# Side-chain changes in a minibinder for Triparma ferroxidase

The target, a ferroxidase from Triparma or possibly one domain of it: MALQDGFDLLDESIPGIDCVFASGVLNVTLGKAGTWVINKQTPNKQIWWSSPVSGPLRFEWVEGEWRGTRDGVILRELLEEEVEDATGGKIEVEWDEIGS

The starting design, a 78-residue minibinder: SSNFTIKELDVMISILSNFNEKLQKILYSLISILKKMEKKGADPKDIDELDDIIDSLPAVYLKVLVIIVKLEKIKAQQ

Folding the sequences together gives this model.
């Protein structure tokens, strides 16, 4: 999964990151900032998201981006912002693979 | 002892997995109903109420899923 690869690279350079992908769920702990949980719901084409910063969100694939179902927030931008705020690092993800 | 047996872990995983399977099916049905209500122009208050209920449930599903993964890891270390 492209998100796991991005977090694995961050983990090598920033201590305190714990990233586990199992049973279709990505569980990432970013030190004291807390735990993000991301799960792709393939049958209904949604991504379910839990963040200690933005709380629970559902995303749908709209015009080339995963967008929040209520406010249209772009998953890519939200994840990059929250990870950078929590770690000081930038996550590198193959976002085209997540849409496929 | 302080550790769960493999059989106890299997029972816990089975109960939680069955719960999440049912919760997922309920959520898919509620999301389908919400979309039908929106298409038919139902009362916005009813739409918002259902949407709030739907938004509260995926977090529960995700928390249970994380617990299942942790229990499977513990079982694998036995």
């Amino acid at each position: 999964m492209a998100l796991q690869d991005g977090f694995d690279l961050l983990d090598e350079s920033i201590p305190g990151i714990d990233c586990v992908f199992a049973s279709g769920v990505l569980n990432v702990t970013l030190g004291k900032a807390g735990t993000w949980v991301i799960n792709k719901q393939t049958p209904n084409k949604q991504i379910w998201w839990s963040s200690p910063v933005s709380g629970p969100l559902r995303f749908e694939w709209v015009e080339g981006e995963w967008r929040g179902t209520r406010d249209g927030v772009i998953l890519r931008e939200l994840l990059e912002e929250e990870v950078e705020d929590a770690t000081g690092g930038k996550i590198e993800v193959e976002w085209d693979e997540i849409g496929s | 002892s302080s550790n769960f047996t493999i059989k106890e872990l299997d029972v816990m995983i089975s109960i939680l997995s069955n719960f999440n399977e049912k919760l997922q099916k309920i959520l898919y049905s509620l999301i389908s109903i919400l979309k039908k209500m929106e298409k038919k122009g139902a009362d916005p208050k009813d739409i918002d109420e259902l949407d709030d209920i739907i938004d509260s449930l995926p977090a529960v599903y995700l928390k249970v899923l994380v617990i299942i993964v942790k229990l499977e890891k513990i079982k694998a270390q036995q």

The site lies mostly on the target's strands. Val25, Val37 and Trp48 offer nonpolar surface among the polar Asn39, Gln41 and Ser50, while Arg58, Glu60 and the loop residue Arg70 supply charge. The binder covers this face with two helices. All structures and outcomes here come from computation, and no affinity has been measured. Each variant is compared with the working design, the best one up to that point.

## Asparagine in place of Asp55

Asparagine at binder position 55 leaves the ranking essentially unchanged. The aspartate forms salt bridges with the target's Arg58 and Arg70, whereas the amide hydrogen-bonds to Arg58 and rests against Arg70. This charge seems dispensable, though the mutation is not kept.

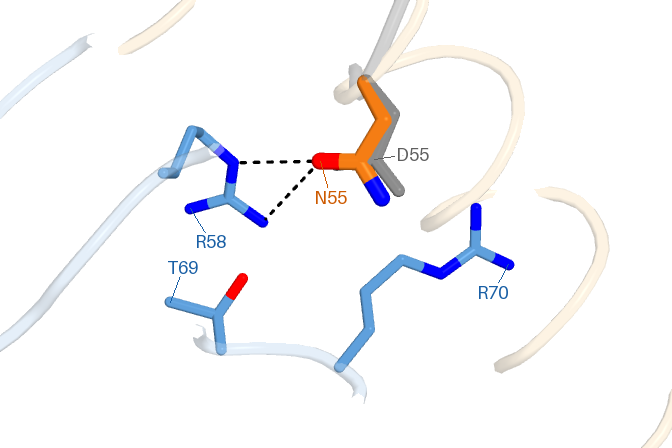
Asp55 to asparagine near target Arg58, Thr69 and Arg70, with the old side chain gray, the new one orange and the target's residues blue. Only one of the repeated predictions is pictured each time, with dashes for its possible hydrogen bonds; the description keeps to bonds found in a majority of the models.

## Lysine in place of Val66

Lysine at 66 brings a large predicted loss. Valine sits against the target's Asn27 and Val37, and with lysine the binder cannot be placed reliably. A long, charged side chain probably fits this contact poorly, so valine stays.

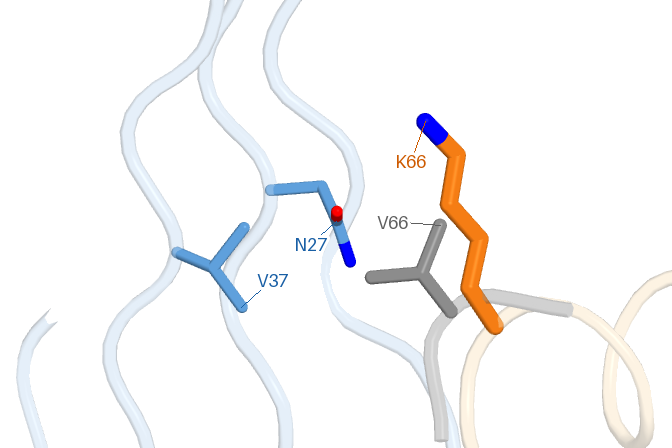
Val66 to lysine, beside target Asn27 and Val37.

## Asparagine in place of Asp55, aspartate in place of Ser56

With Asn55 and Asp56 together, the modelled interface improves. Asn55 trades the salt bridges for a hydrogen bond to target Arg70. Asp56 grazes target Pro56, where serine had no consistent contact, and binder Glu72 loses its hydrogen bond to target Ser23. Since Asn55 alone was neutral, Asp56 presumably contributes, alone or through the pairing, but the contacts do not show how. Both mutations enter the working design.

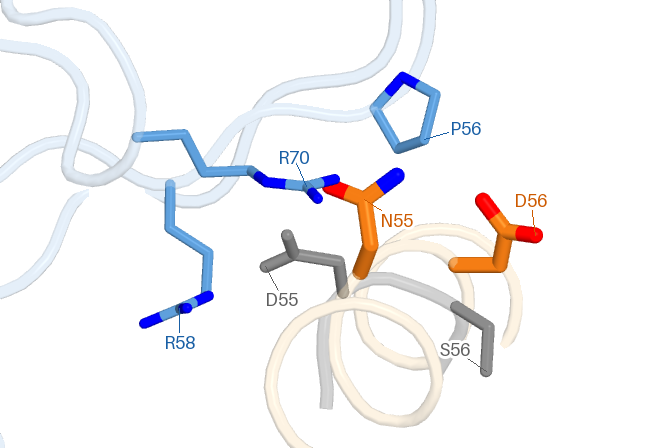
Asp55 to asparagine and Ser56 to aspartate, with target Pro56, Arg58 and Arg70.

## Phenylalanine in place of Leu27, proline in place of Leu65

The variant with Phe27 and Pro65 ranks far lower and is discarded. Leu27 lies on target Trp48 and Leu65 on target Val25, but the variant has no dependable binding mode. Proline may disrupt the second helix, or phenylalanine may crowd the tryptophan; their effects cannot be separated.

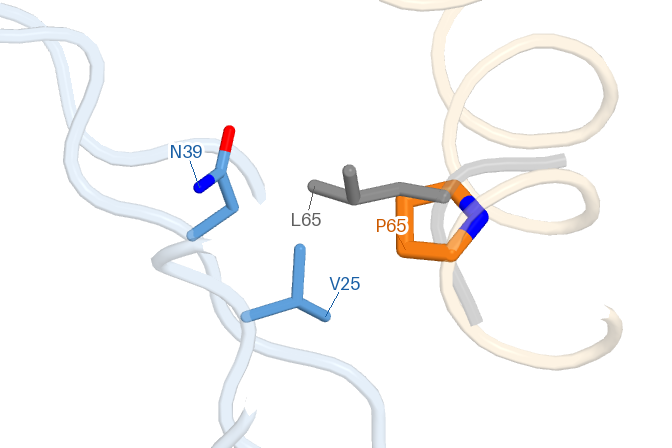
Leu65 to proline, near target Val25 and Asn39.

## Aspartate in place of Ala42

Aspartate at 42 makes no appreciable difference to the prediction. Neither side chain makes a lasting target contact from this binder loop, and alanine is retained.

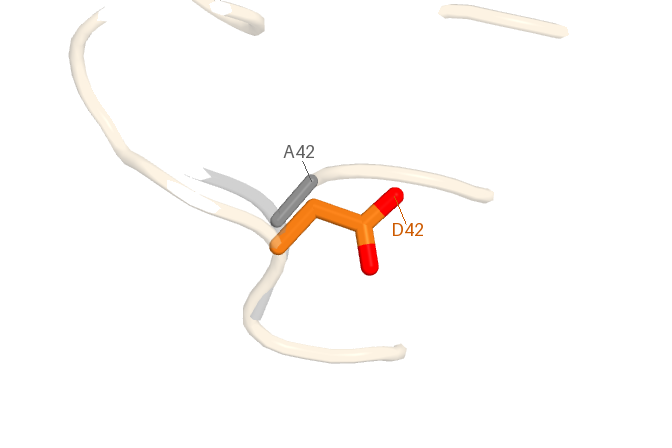
Ala42 to aspartate, with no target residue near enough to draw.

## Tryptophan in place of Asp51

Tryptophan at 51 is expected to reduce affinity sharply. Asp51, on the second helix, pairs with the target's Arg58 and Arg70; with tryptophan, the model finds no convincing complex. Lost charge and added bulk could both be responsible, and aspartate stays.

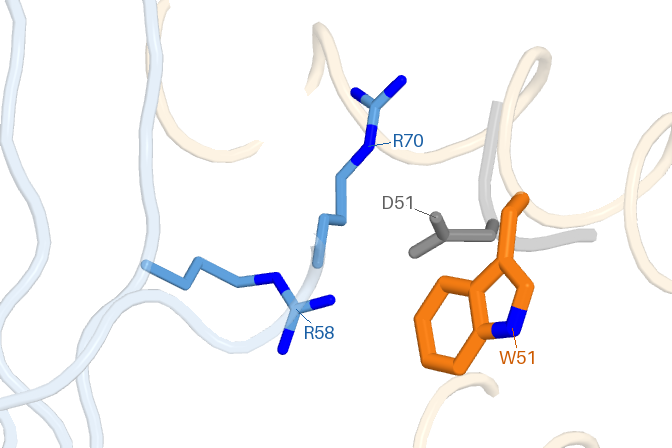
Asp51 to tryptophan, beside target Arg58 and Arg70.

## Glutamine in place of Leu62

The Gln62 variant ranks about level with the working design. Leucine nestles among the target's Val37, Asn39, Trp48, Trp49 and Ser50. Glutamine still touches Val37 and Trp48, and hydrogen-bonds to their backbones and to Asn39 and Ser50. These bonds plausibly offset the cost of burying an amide, but leucine remains.

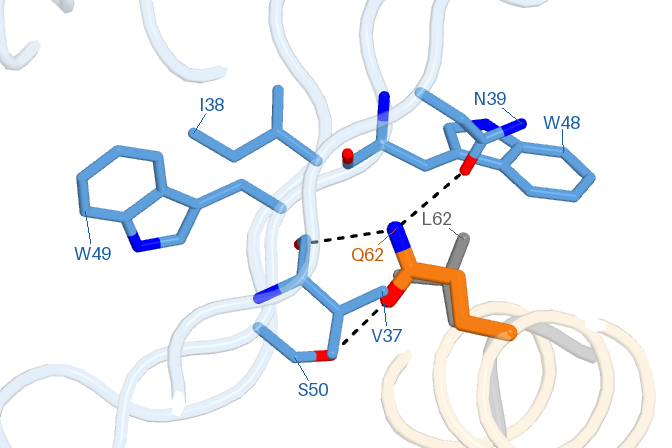
Leu62 to glutamine, among target Val37, Ile38, Asn39, Trp48, Trp49 and Ser50.

## Lysine in place of Leu27

With lysine at 27, the modelled interface deteriorates severely. Leucine on the first helix meets target Trp48, while the variant yields no trustworthy placement and is dropped. Lysine can lie favorably across aromatic rings, but here its length or charge apparently cannot be accommodated.

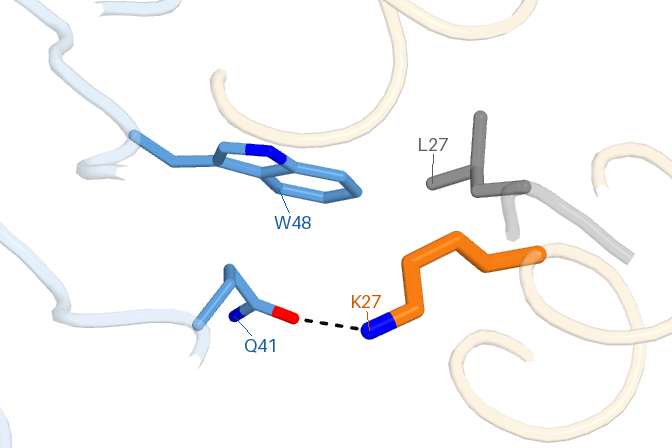
Leu27 to lysine, near target Gln41 and Trp48.

## Asparagine in place of Leu62

Asparagine at 62 is expected to hurt. It touches target Val37 and hydrogen-bonds to Asn39, Ser50 and the Trp48 backbone, but lacks leucine's packing against Trp48. Binder Ala59 gains contact with target Pro56. One methylene shorter than glutamine, asparagine probably underfills the pocket, and it is not adopted.

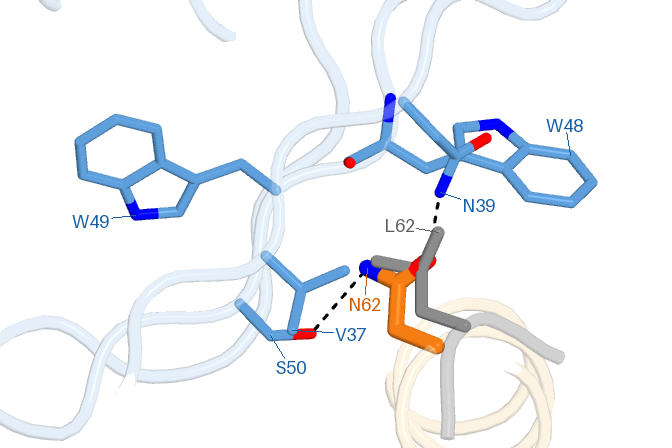
Leu62 to asparagine, among target Val37, Asn39, Trp48, Trp49 and Ser50.

## Alanine in place of Leu27

Alanine at 27 gives a predicted gain and joins the working design. Like leucine, it contacts target Trp48. Elsewhere, binder Tyr61 gains a hydrogen bond to target Gln41, Ala59 meets target Pro56, and Asn55 switches its hydrogen bond from target Arg70 to Arg58, while Val69 leaves target Ala22. The smaller side chain may let the helices settle more comfortably around the tryptophan.

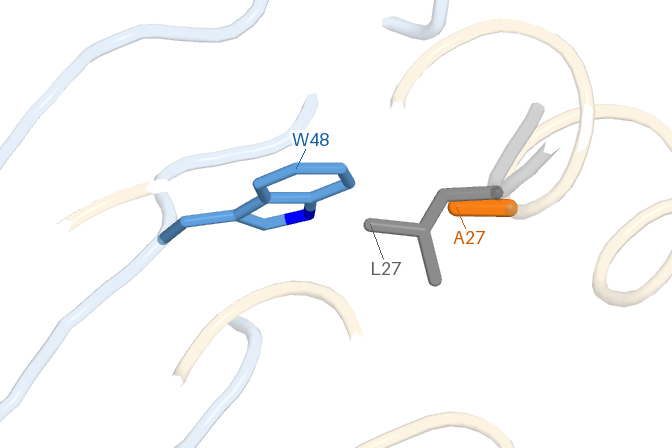
Leu27 to alanine, against target Trp48.

## Arginine in place of Ile31, alanine in place of Leu34

Arg31 with Ala34 is expected to hurt badly. Ile31 rests on target Arg58 and Leu34 just brushes it; after the mutations, the binder's position is uncertain. Arginine might repel Arg58, or alanine might loosen the binder's own packing. Neither is isolated, and neither is kept.

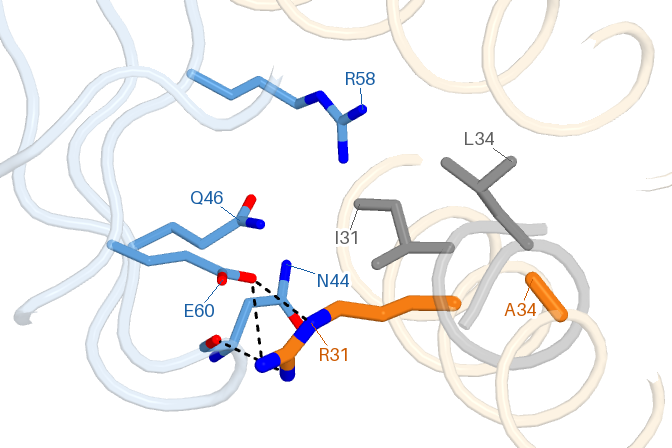
Ile31 to arginine and Leu34 to alanine, near target Asn44, Gln46, Arg58 and Glu60.

## Serine in place of Asp51

Serine at 51 ranks lower. It still touches target Arg70, but the salt bridges to Arg58 and Arg70 disappear. Because a small replacement fares poorly as well as a bulky one, the carboxylate itself appears to matter, and Asp51 is retained.

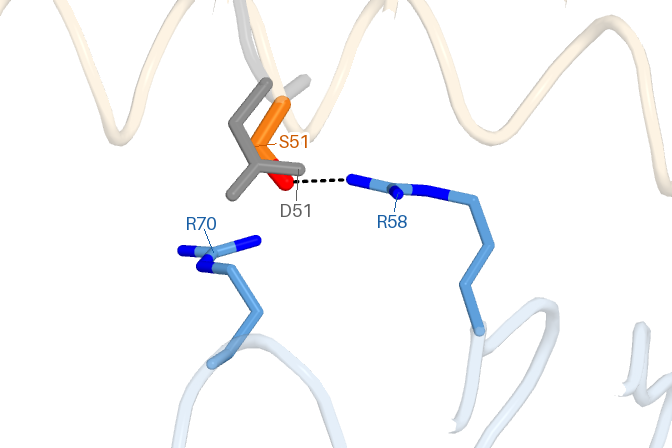
Asp51 to serine, beside target Arg58 and Arg70.

## Valine in place of Pro58

Valine at binder position 58 is expected to enhance affinity and is carried forward. It lies against the target's Trp48 and Arg58 just as proline does, and a hydrogen bond from binder Glu72 to target Ser23 is lost, so the contacts do not explain the gain. Valine does restore a backbone NH, which may regularize the second helix.

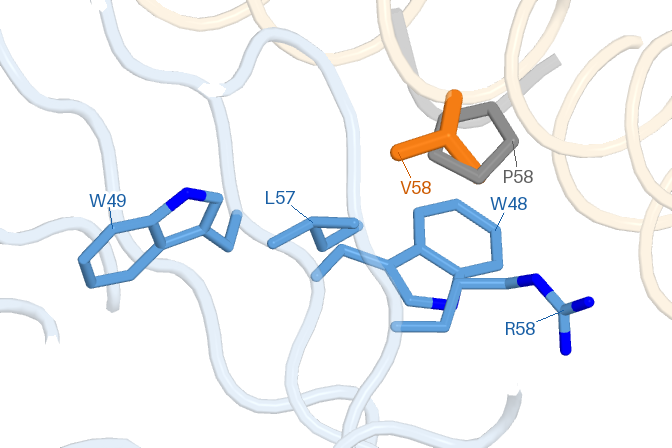
Pro58 to valine, with target Trp48, Trp49, Leu57 and Arg58.

## Leucine in place of Lys35

Leucine at 35 is neutral in the prediction. Lysine's salt bridge to target Glu60 disappears with nothing replacing it, suggesting that this ion pair adds little. The working design keeps lysine.

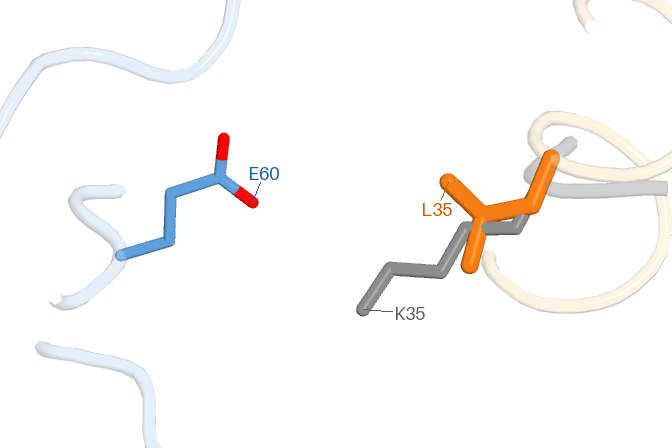
Lys35 to leucine, near target Glu60.

## Isoleucine in place of Asn55, serine in place of Leu62

Combining Ile55 and Ser62 produces a large predicted loss. Isoleucine lies along the target's Pro56, Leu57 and Arg58, without asparagine's hydrogen bond to Arg58. Of leucine's partners, serine keeps only target Val37, which also loses binder Val66 and gains Leu65. New polar links, from the binder's Asp48 backbone to target Arg70 and from Lys73 to target Asp18, do not compensate. An underfilled pocket at 62 would fit the asparagine result there, but Ile55 may share the blame. Both are set aside.

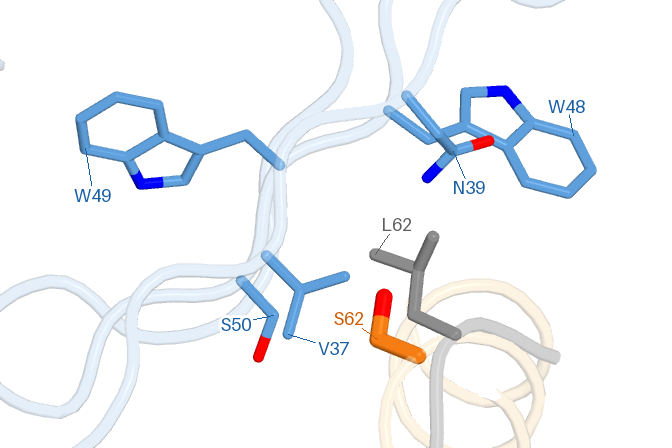
Leu62 to serine, among target Val37, Asn39, Trp48, Trp49 and Ser50.

## Asparagine in place of Ile31

Asparagine at 31 ranks much the same. Isoleucine's packing on target Arg58 gives way to hydrogen bonds with Gln46 and Arg58. Further bonds join the binder's Asp48 backbone to target Arg70 and Asp51 to target Thr69. The exchange seems even, and isoleucine stays.

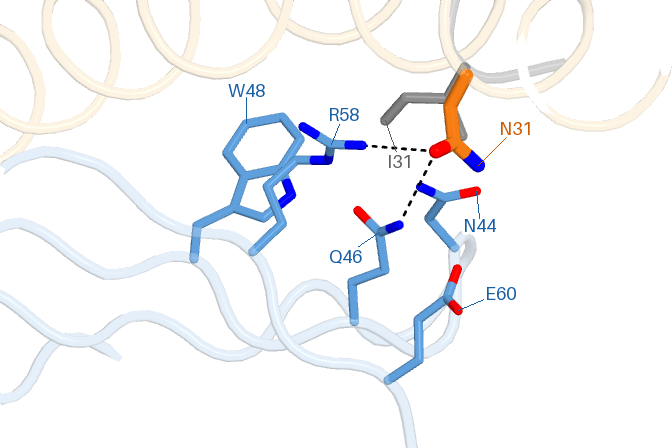
Ile31 to asparagine, near target Asn44, Gln46, Trp48, Arg58 and Glu60.

## Histidine in place of Tyr61

Histidine at 61 leaves the modelled interface about as good as before. It preserves contact with target Trp48 but drops the hydrogen bond to Gln41, and binder Leu62 loses touch with target Asn39. A smaller ring evidently suffices, though tyrosine is kept.

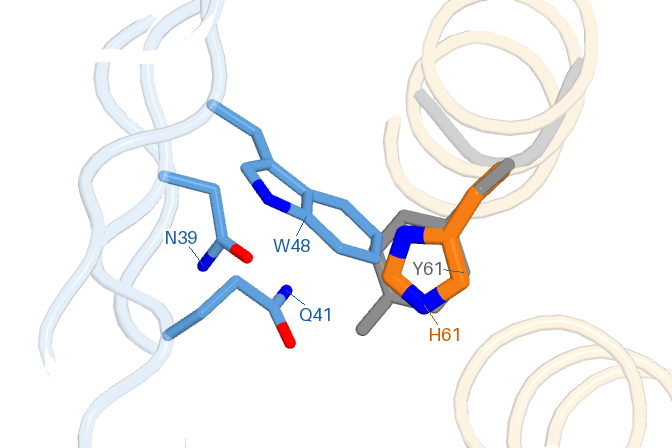
Tyr61 to histidine, with target Asn39, Gln41 and Trp48.

## What the target wants from a binder

The best design carries Ala27, Asn55, Asp56 and Val58, ranks far higher than the start, and has a confidently predicted interface: SSNFTIKELDVMISILSNFNEKLQKIAYSLISILKKMEKKGADPKDIDELDDIINDLVAVYLKVLVIIVKLEKIKAQQ

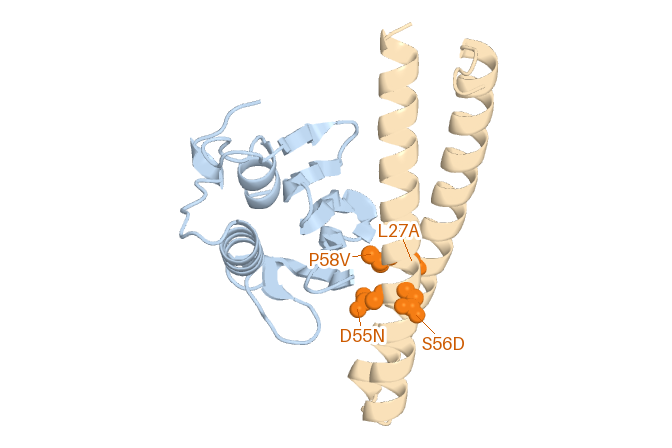
The final complex, with the target pale blue, the binder pale orange and the side chains that differ from the start as orange spheres.

The predictions favor a snug, uncharged surface around target Trp48: alanine at binder position 27, valine over proline at 58, and a ring at 61. Position 62 appears to need leucine's reach, which glutamine can match. Binder Leu65 and Val66 extend the packing over target Val25 and Val37, while Gln24 and Tyr28, never varied, hydrogen-bond to target Gln41.

Facing the target's Arg58 and Arg70, the predictions favor aspartate at 51, accompanied by the binder's Asp48 and Asp52, and by Asn55 paired with Asp56. Binder positions 31, 35 and 42 tolerate some change. The models argue against lysine at 27 or 66, removing the carboxylate at 51, and shortening the side chain at 62. Proline at 65 and arginine at 31 are also suspect, although each appears only alongside another mutation.